User: Which surface does this nanobody cover on the acyl carrier protein of Catenibacillus scindens?

Target: MEFEKLKKIIADTLNTDGEAITMDTHLINDLGADSLDLLQISMAVEREFDIEIPEDQMDALCQVRGAVDYIRHIAGK

Starting nanobody: QVQLVESGGGSVQAGGSLRLSCAASGYTFSILTMGWFRQAPGKEREGVAALNRDSGSTYYADSVKGRFTVSLDNAKNTVYLQMNSLKPEDTALYYCAALVNLSGSPYDYNLRLYWGQGTQVTVSA

Folding the sequences together gives this model.
Amino acid sequence: MEFEKLKKIIADTLNTDGEAITMDTHLINDLGADSLDLLQISMAVEREFDIEIPEDQMDALCQVRGAVDYIRHIAGK
Amino acid sequence: QVQLVESGGGSVQAGGSLRLSCAASGYTFSILTMGWFRQAPGKEREGVAALNRDSGSTYYADSVKGRFTVSLDNAKNTVYLQMNSLKPEDTALYYCAALVNLSGSPYDYNLRLYWGQGTQVTVSA
Repeated sequence: MEFEKLKKIIADTLNTDGEAITMDTHLINDLGADSLDLLQISMAVEREFDIEIPEDQMDALCQVRGAVDYIRHIAGK
Repeated sequence: QVQLVESGGGSVQAGGSLRLSCAASGYTFSILTMGWFRQAPGKEREGVAALNRDSGSTYYADSVKGRFTVSLDNAKNTVYLQMNSLKPEDTALYYCAALVNLSGSPYDYNLRLYWGQGTQVTVSA
């Protein structure tokens, strides 16, 4: 659920094939996201999951697994 | 460490214009992207506009496209939001944000988002 939604957000923001995205994908190193892309993804994640991403969790969004784990933590609590 | 100070808020009638400024200080060379967010009472905050410092690429929320323009003066480390054709729905607390890489290495990222305190924009019918 969370992974599939996140995958779509990333693919839409980066204009890339979402089918290649895995839990081990790095947004910068593997997909070439820049800082504006990362900010856009964070805004879309906040809207999709109705959460606020703390200022010190931006690094977690760079790795798909990190972002999924963070989203699940907020949602499961 | 980065500090952000907003200015330029105020009250204006619908159809009017305002220009917001956000001056950055501290480790400003580490700033990657700057942008503007807003939050109206009882609503979730939303991203309004942002600008990548290196590429010049911009983002605008659909609700403000064609009316708002984000720009950057690198010499002053200041991002601006020109707001034209203002509507009552634009009433909100507007705050500046900066995405900063605290790492001193191009091979490492230590990303942090810094926020200003906000400046109020009020648009009367």

Model: It covers a largely helical face, where the target's hydrophobic Ile28, Leu36, Leu39, Met43 and Met58 lie among polar Asp34, Ser35, Glu55 and Asp59. All structures and outcomes here are predictions, with no affinity measurements behind them. Numbering is sequential along each chain, not an antibody scheme.

User: What does Y59K+N110Y do to the nanobody?

Model: Tyr59 in CDR2 rests against the target's Gln40 and Met43, while Asn110 in CDR3 grazes its Asp59. The modelled interface deteriorates sharply, leaving no reliable pose. Losing the ring beside Met43 may matter, but either mutation could be responsible.

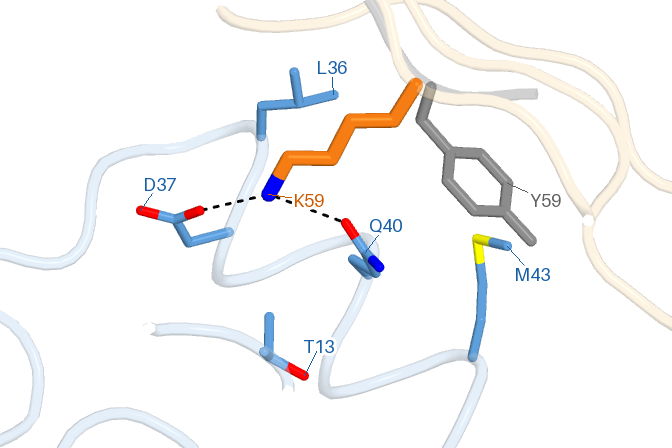
Y59K near the target's Gln40 and Met43, with the old side chain gray, the new orange and target residues blue. Here and below, any dashes link polar atoms that lie close in one sampled model; the text counts only contacts that most of the models share.

User: And P106S+N110S+L111F, all in CDR3?

Model: Pro106 has no lasting contact, Asn110 skims the target's Asp59, and Leu111 meets its Met58 and Asp59. The modelled interface is essentially unchanged, so the baseline stays. Phe111 additionally reaches the target's Ile28, Leu38 and Cys62, without net benefit alongside these serines.

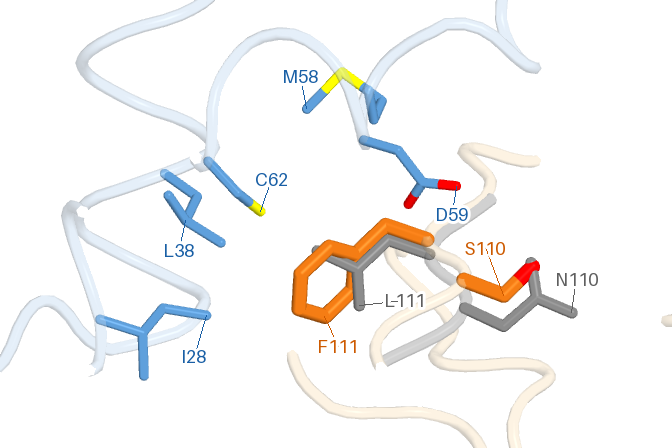
L111F and N110S near the target's Ile28, Leu38 and Asp59.

User: What about L32A+N110K+L111F?

Model: Leu32 in CDR1 touches the target's Ser35 and hydrogen-bonds to it through the backbone; Asn110 and Leu111 sit by its Asp59. The modelled interface improves, making this the baseline. Ala32 keeps the backbone bond, Phe111 fills the target's hydrophobic patch, and Lys110 forms a salt bridge with Asp59, though Arg112 loses its bridge to the target's Glu55. Since the previous variant also has Phe111, the new charge pair or smaller Ala32 plausibly contributes.

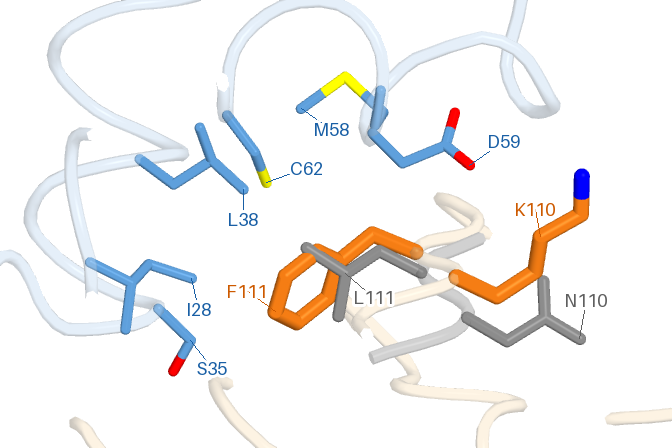
L111F and N110K beside the target's Leu38, Met58 and Asp59.

User: How does N52L+R112K fare?

Model: Asn52 in CDR2 hydrogen-bonds to the target's Asp34 and Ser35 and touches Leu36; Arg112 brushes its Glu55 and Asp56. The modelled interface deteriorates badly, and no dependable pose emerges. Leucine's side chain cannot make those hydrogen bonds, a likely cause.

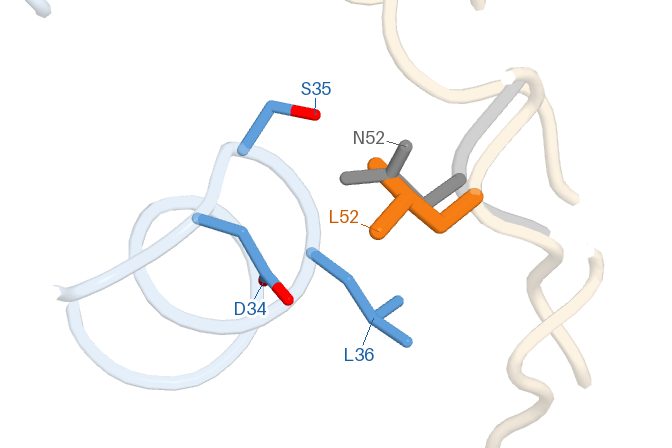
N52L by the target's Asp34, Ser35 and Leu36.

User: And Y59L+L113N?

Model: Tyr59 lies against the target's Gln40 and Met43; Leu113 in CDR3 touches its Glu55, with a hydrogen bond between their backbones. Here the modelled interface deteriorates steeply, with no trustworthy placement. Both mutations shrink nonpolar surface, which may explain it.

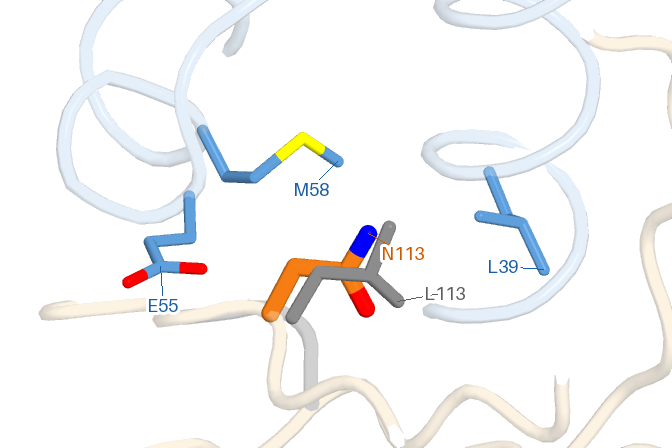
L113N near the target's Leu39, Glu55 and Met58.

User: What follows from K110N+R112Y?

Model: Lys110 pairs with the target's Asp59, and Arg112 lightly contacts its Glu55 and Asp56. The modelled interface deteriorates greatly, and the pose is uncertain. Removing positive charges facing this acidic stretch probably hurts.

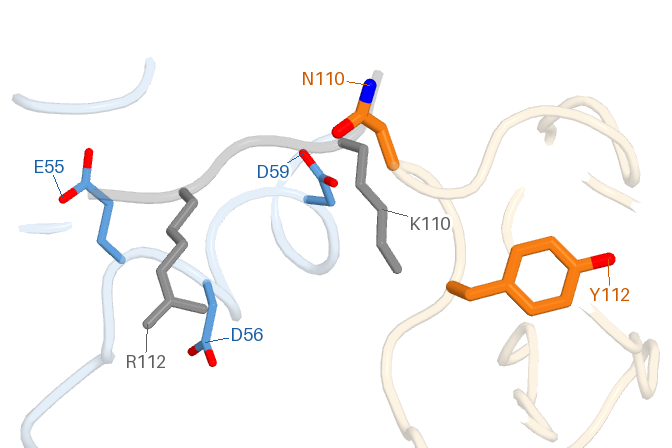
K110N and R112Y near the target's Glu55, Asp56 and Asp59.

User: What happens with Y109L+F111N+L113I?

Model: In CDR3, Tyr109 leans on the target's His26 and Ile28, Phe111 covers its hydrophobic patch, and Leu113 adjoins its Glu55. The modelled interface deteriorates severely, with no credible pose. Losing the aromatic rings around Ile28 is a plausible, unisolated cause.

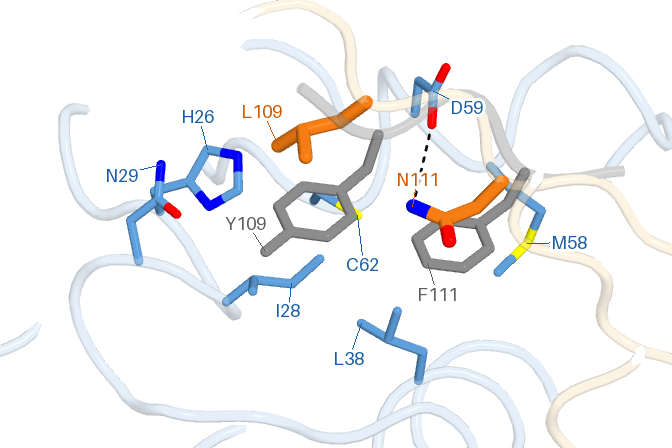
F111N and Y109L around the target's His26, Ile28 and Leu38.

User: And A32L+N52R?

Model: Ala32's backbone and Asn52 both hydrogen-bond to the target's Ser35, and Asn52 also bonds to Asp34. The modelled interface deteriorates sharply. Arg52 forms a salt bridge with Asp34, but both positions lose their Ser35 bonds, and Lys110 loses its bridge. The starting design accommodates Leu32, so bulky arginine seems the likelier problem.

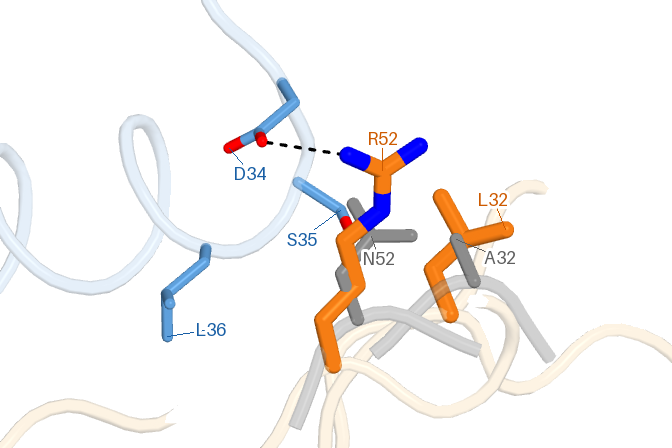
N52R and A32L beside the target's Asp34 and Ser35.

User: How about Y109W+K110R+R112Y?

Model: Tyr109 contacts the target's His26 and Ile28, Lys110 bridges to its Asp59, and Arg112 skims its Glu55 and Asp56. The modelled interface deteriorates heavily, without a reliable pose. Arg110 preserves the charge, so suspicion falls on the larger tryptophan or on Tyr112, shared with another unsettled variant.

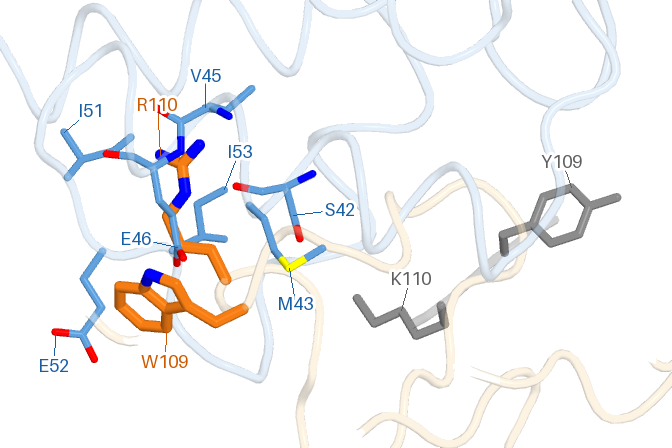
Y109W and K110R, with the variant overlaid on the earlier design's pose and the target's Met43, Glu46 and Ile53 drawn.

User: What does L51I+R112K do?

Model: Leu51 in CDR2 grazes the target's Leu36, and Arg112 its Glu55 and Asp56. The modelled interface improves, and both mutations join the baseline. Ile51 remains peripheral, Lys112 settles against Asp56, and Tyr109 reaches the target's Asn29, although Lys110's bridge drops out. Lysine may suit this acidic edge, which further implicates Leu52 in the N52L+R112K result.

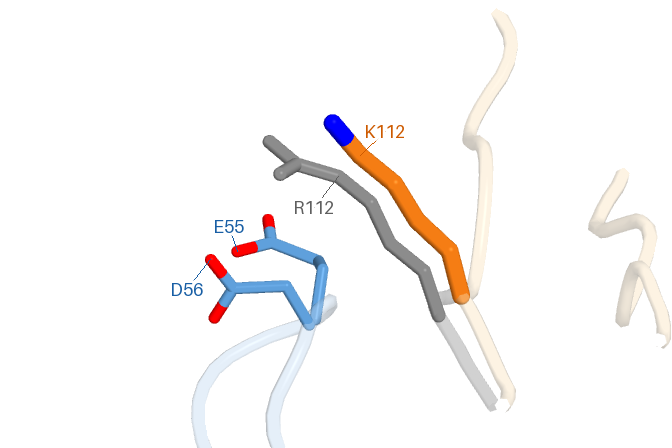
R112K beside the target's Glu55 and Asp56.

User: And S55P+Y107E+L113M?

Model: Ser55 in CDR2 brushes the target's Asp34, Tyr107 in CDR3 has no steady partner, and Leu113 meets its Glu55. The modelled interface deteriorates. Met113 keeps the backbone bond and adds the target's Leu39 and Met58, while Thr33 loses packing against its Ser35. The contacts explain little; proline's rigidity or added negative charge near an acidic target might be responsible.

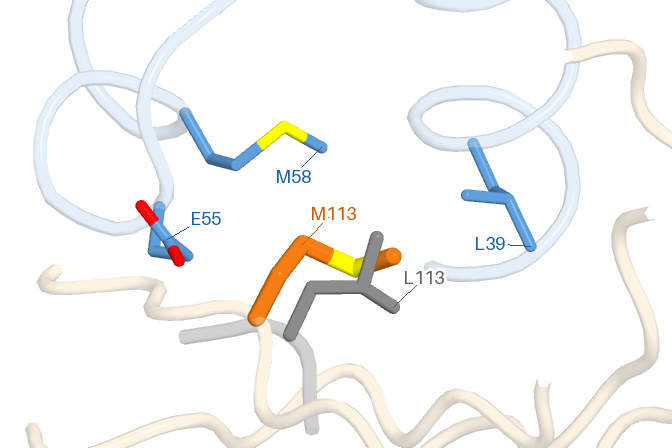
L113M among the target's Leu39, Glu55 and Met58.

User: What comes of N52G+L113K?

Model: Asn52 bonds to the target's Asp34 and Ser35, and Leu113 to its Glu55 backbone. With this pair the modelled interface deteriorates. Lys113 retains that bond and reaches the target's Met58, but Gly52 merely grazes its Leu36. The missing asparagine bonds again look costly.

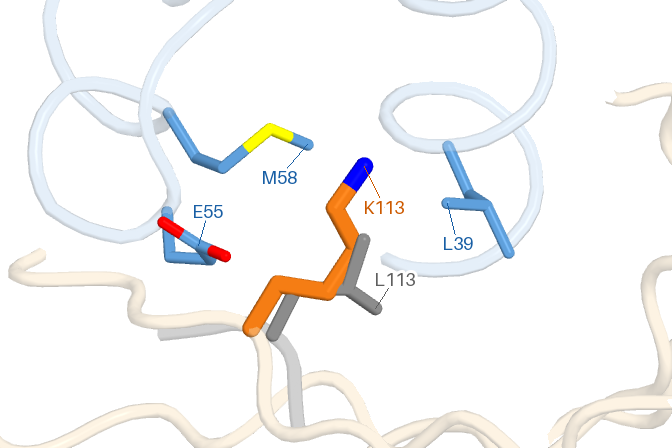
L113K near the target's Glu55 and Met58.

User: And F29Y+G104S+P106K?

Model: Phe29 in CDR1 and Gly104 in CDR3 have no lasting contacts, while Pro106 skims the target's Asn29. The modelled interface improves, so this becomes the baseline. Tyr29 and Ser104 stay uninvolved, but Lys106's backbone and Tyr109 now hydrogen-bond to Asn29, and Lys110's bridge is back. Replacing proline frees a backbone NH and may let the loop settle, though no mutation is isolated.

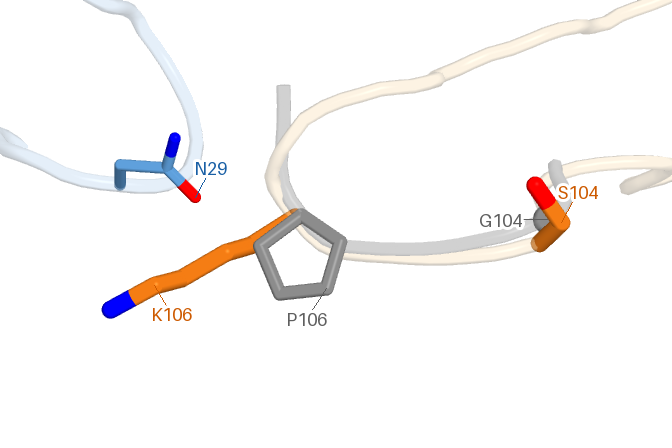
P106K and G104S with the target's Asn29.

User: How does T58W+Y109S+K110N turn out?

Model: Thr58 in CDR2 grazes the target's Leu36, Tyr109 spans its His26, Ile28 and Asn29, and Lys110 pairs with its Asp59. The modelled interface deteriorates markedly. Trp58 stays marginal, Ser109 and Asn110's backbone bond to Asp59, and Lys106 releases Asn29. Those new bonds apparently cannot replace the ring and charge.

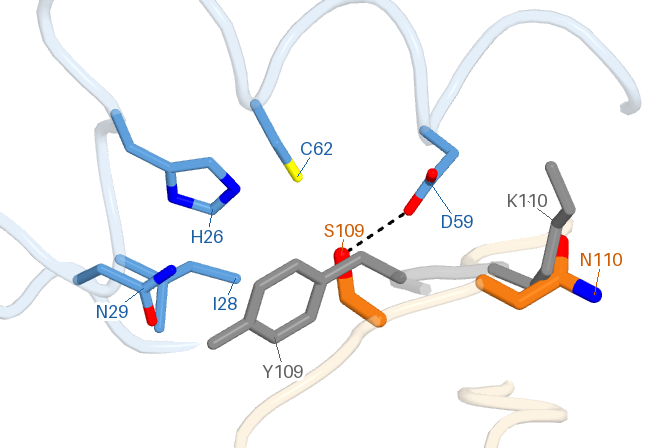
Y109S and K110N near the target's Ile28, Asn29 and Asp59.

User: What about S55N+T58V+Y109K?

Model: Ser55 and Thr58 lightly touch the target's Asp34 and Leu36, while Tyr109 covers its His26, Ile28 and Asn29. The modelled interface deteriorates sharply. Asn55 and Val58 remain peripheral; Lys109 keeps His26 and Ile28 but loses Asn29, and Asn52 loses its bond to the target's Ser35. Tyrosine's combination of ring and hydroxyl is probably missed.

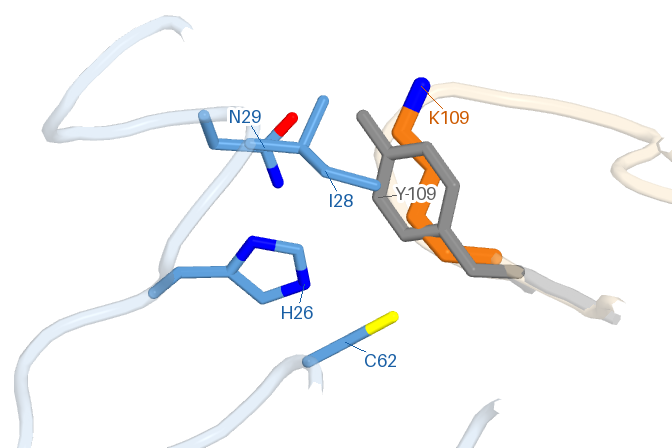
Y109K by the target's His26, Ile28 and Asn29.

User: And K106S+F111L+K112R?

Model: Lys106's backbone bonds to the target's Asn29, Phe111 contacts its Ile28, Leu38, Asp59 and Cys62, and Lys112 brushes its Glu55. The modelled interface deteriorates. Ser106 loses the bond, Leu111 reaches only the target's Met58 and Asp59, and Arg112 stays marginal. Poorer hydrophobic filling and a looser hold on Asn29 may both contribute.

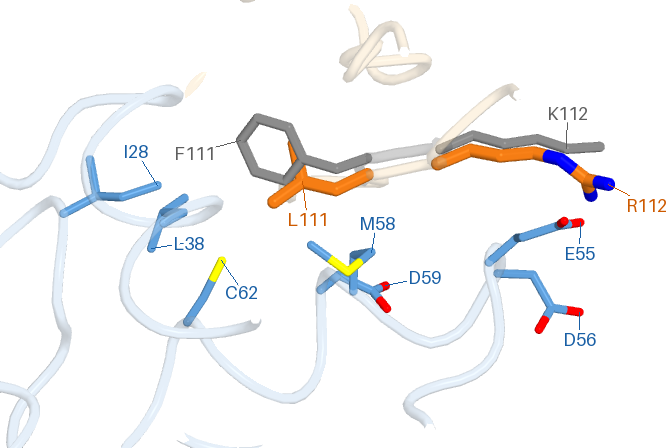
F111L and K112R near the target's Ile28, Leu38 and Glu55.

User: What does Y59D+L113I do?

Model: Tyr59 lies across the target's Leu36, Gln40 and Met43, and Leu113 against its Glu55. The modelled interface deteriorates greatly. Asp59 on the nanobody hydrogen-bonds to Gln40 but loses Met43, while Ile113 keeps its backbone bond and shifts toward the target's Met58. A short, charged side chain probably suits that partly nonpolar surface poorly.

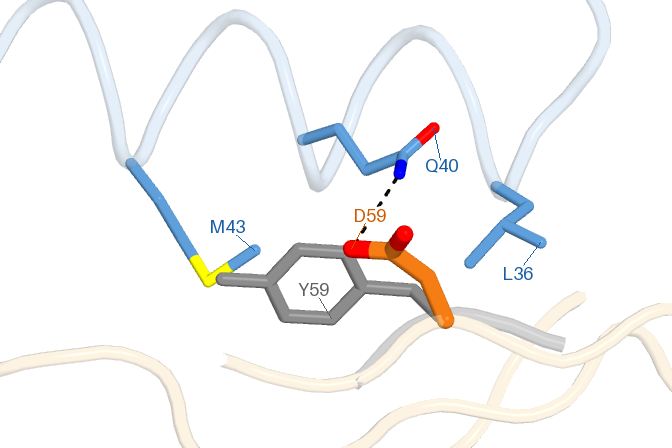
Y59D beside the target's Leu36, Gln40 and Met43.

User: Which design is best overall, and what does this target want?

Model: The best carries F29Y+L32A+L51I+G104S+P106K+N110K+L111F+R112K. Its modelled interface improves greatly over the start, though the prediction is only moderately confident.

Final nanobody: QVQLVESGGGSVQAGGSLRLSCAASGYTYSIATMGWFRQAPGKEREGVAAINRDSGSTYYADSVKGRFTVSLDNAKNTVYLQMNSLKPEDTALYYCAALVNLSSSKYDYKFKLYWGQGTQVTVSA

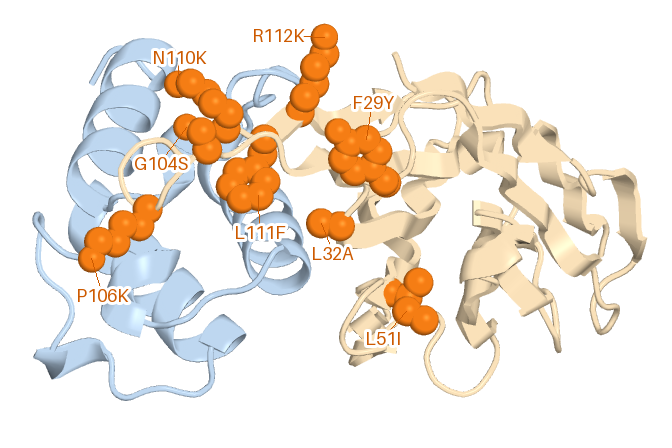
The whole final complex, with the target pale blue, the nanobody pale orange and side chains differing from the start as orange spheres.

The predictions favor small polar side chains, Thr33 and Asn52, around the target's Asp34 and Ser35. They favor aromatic cover: Tyr59 and framework Phe37 near the target's Met43, Tyr109 over its His26, Ile28 and Asn29, and Phe111 against its Ile28, Leu38 and Cys62. Lys110 and Lys112 suit the target's acidic stretch from Glu55 to Asp59, while the backbones of Ala32, Lys106 and Leu113 bond to its Ser35, Asn29 and Glu55 respectively.

They argue against replacing Asn52, Tyr59, Tyr109 or Leu113, shrinking Phe111, or removing the positive charges at nanobody positions 110 and 112. Because the mutations come in groups, these preferences remain inferences.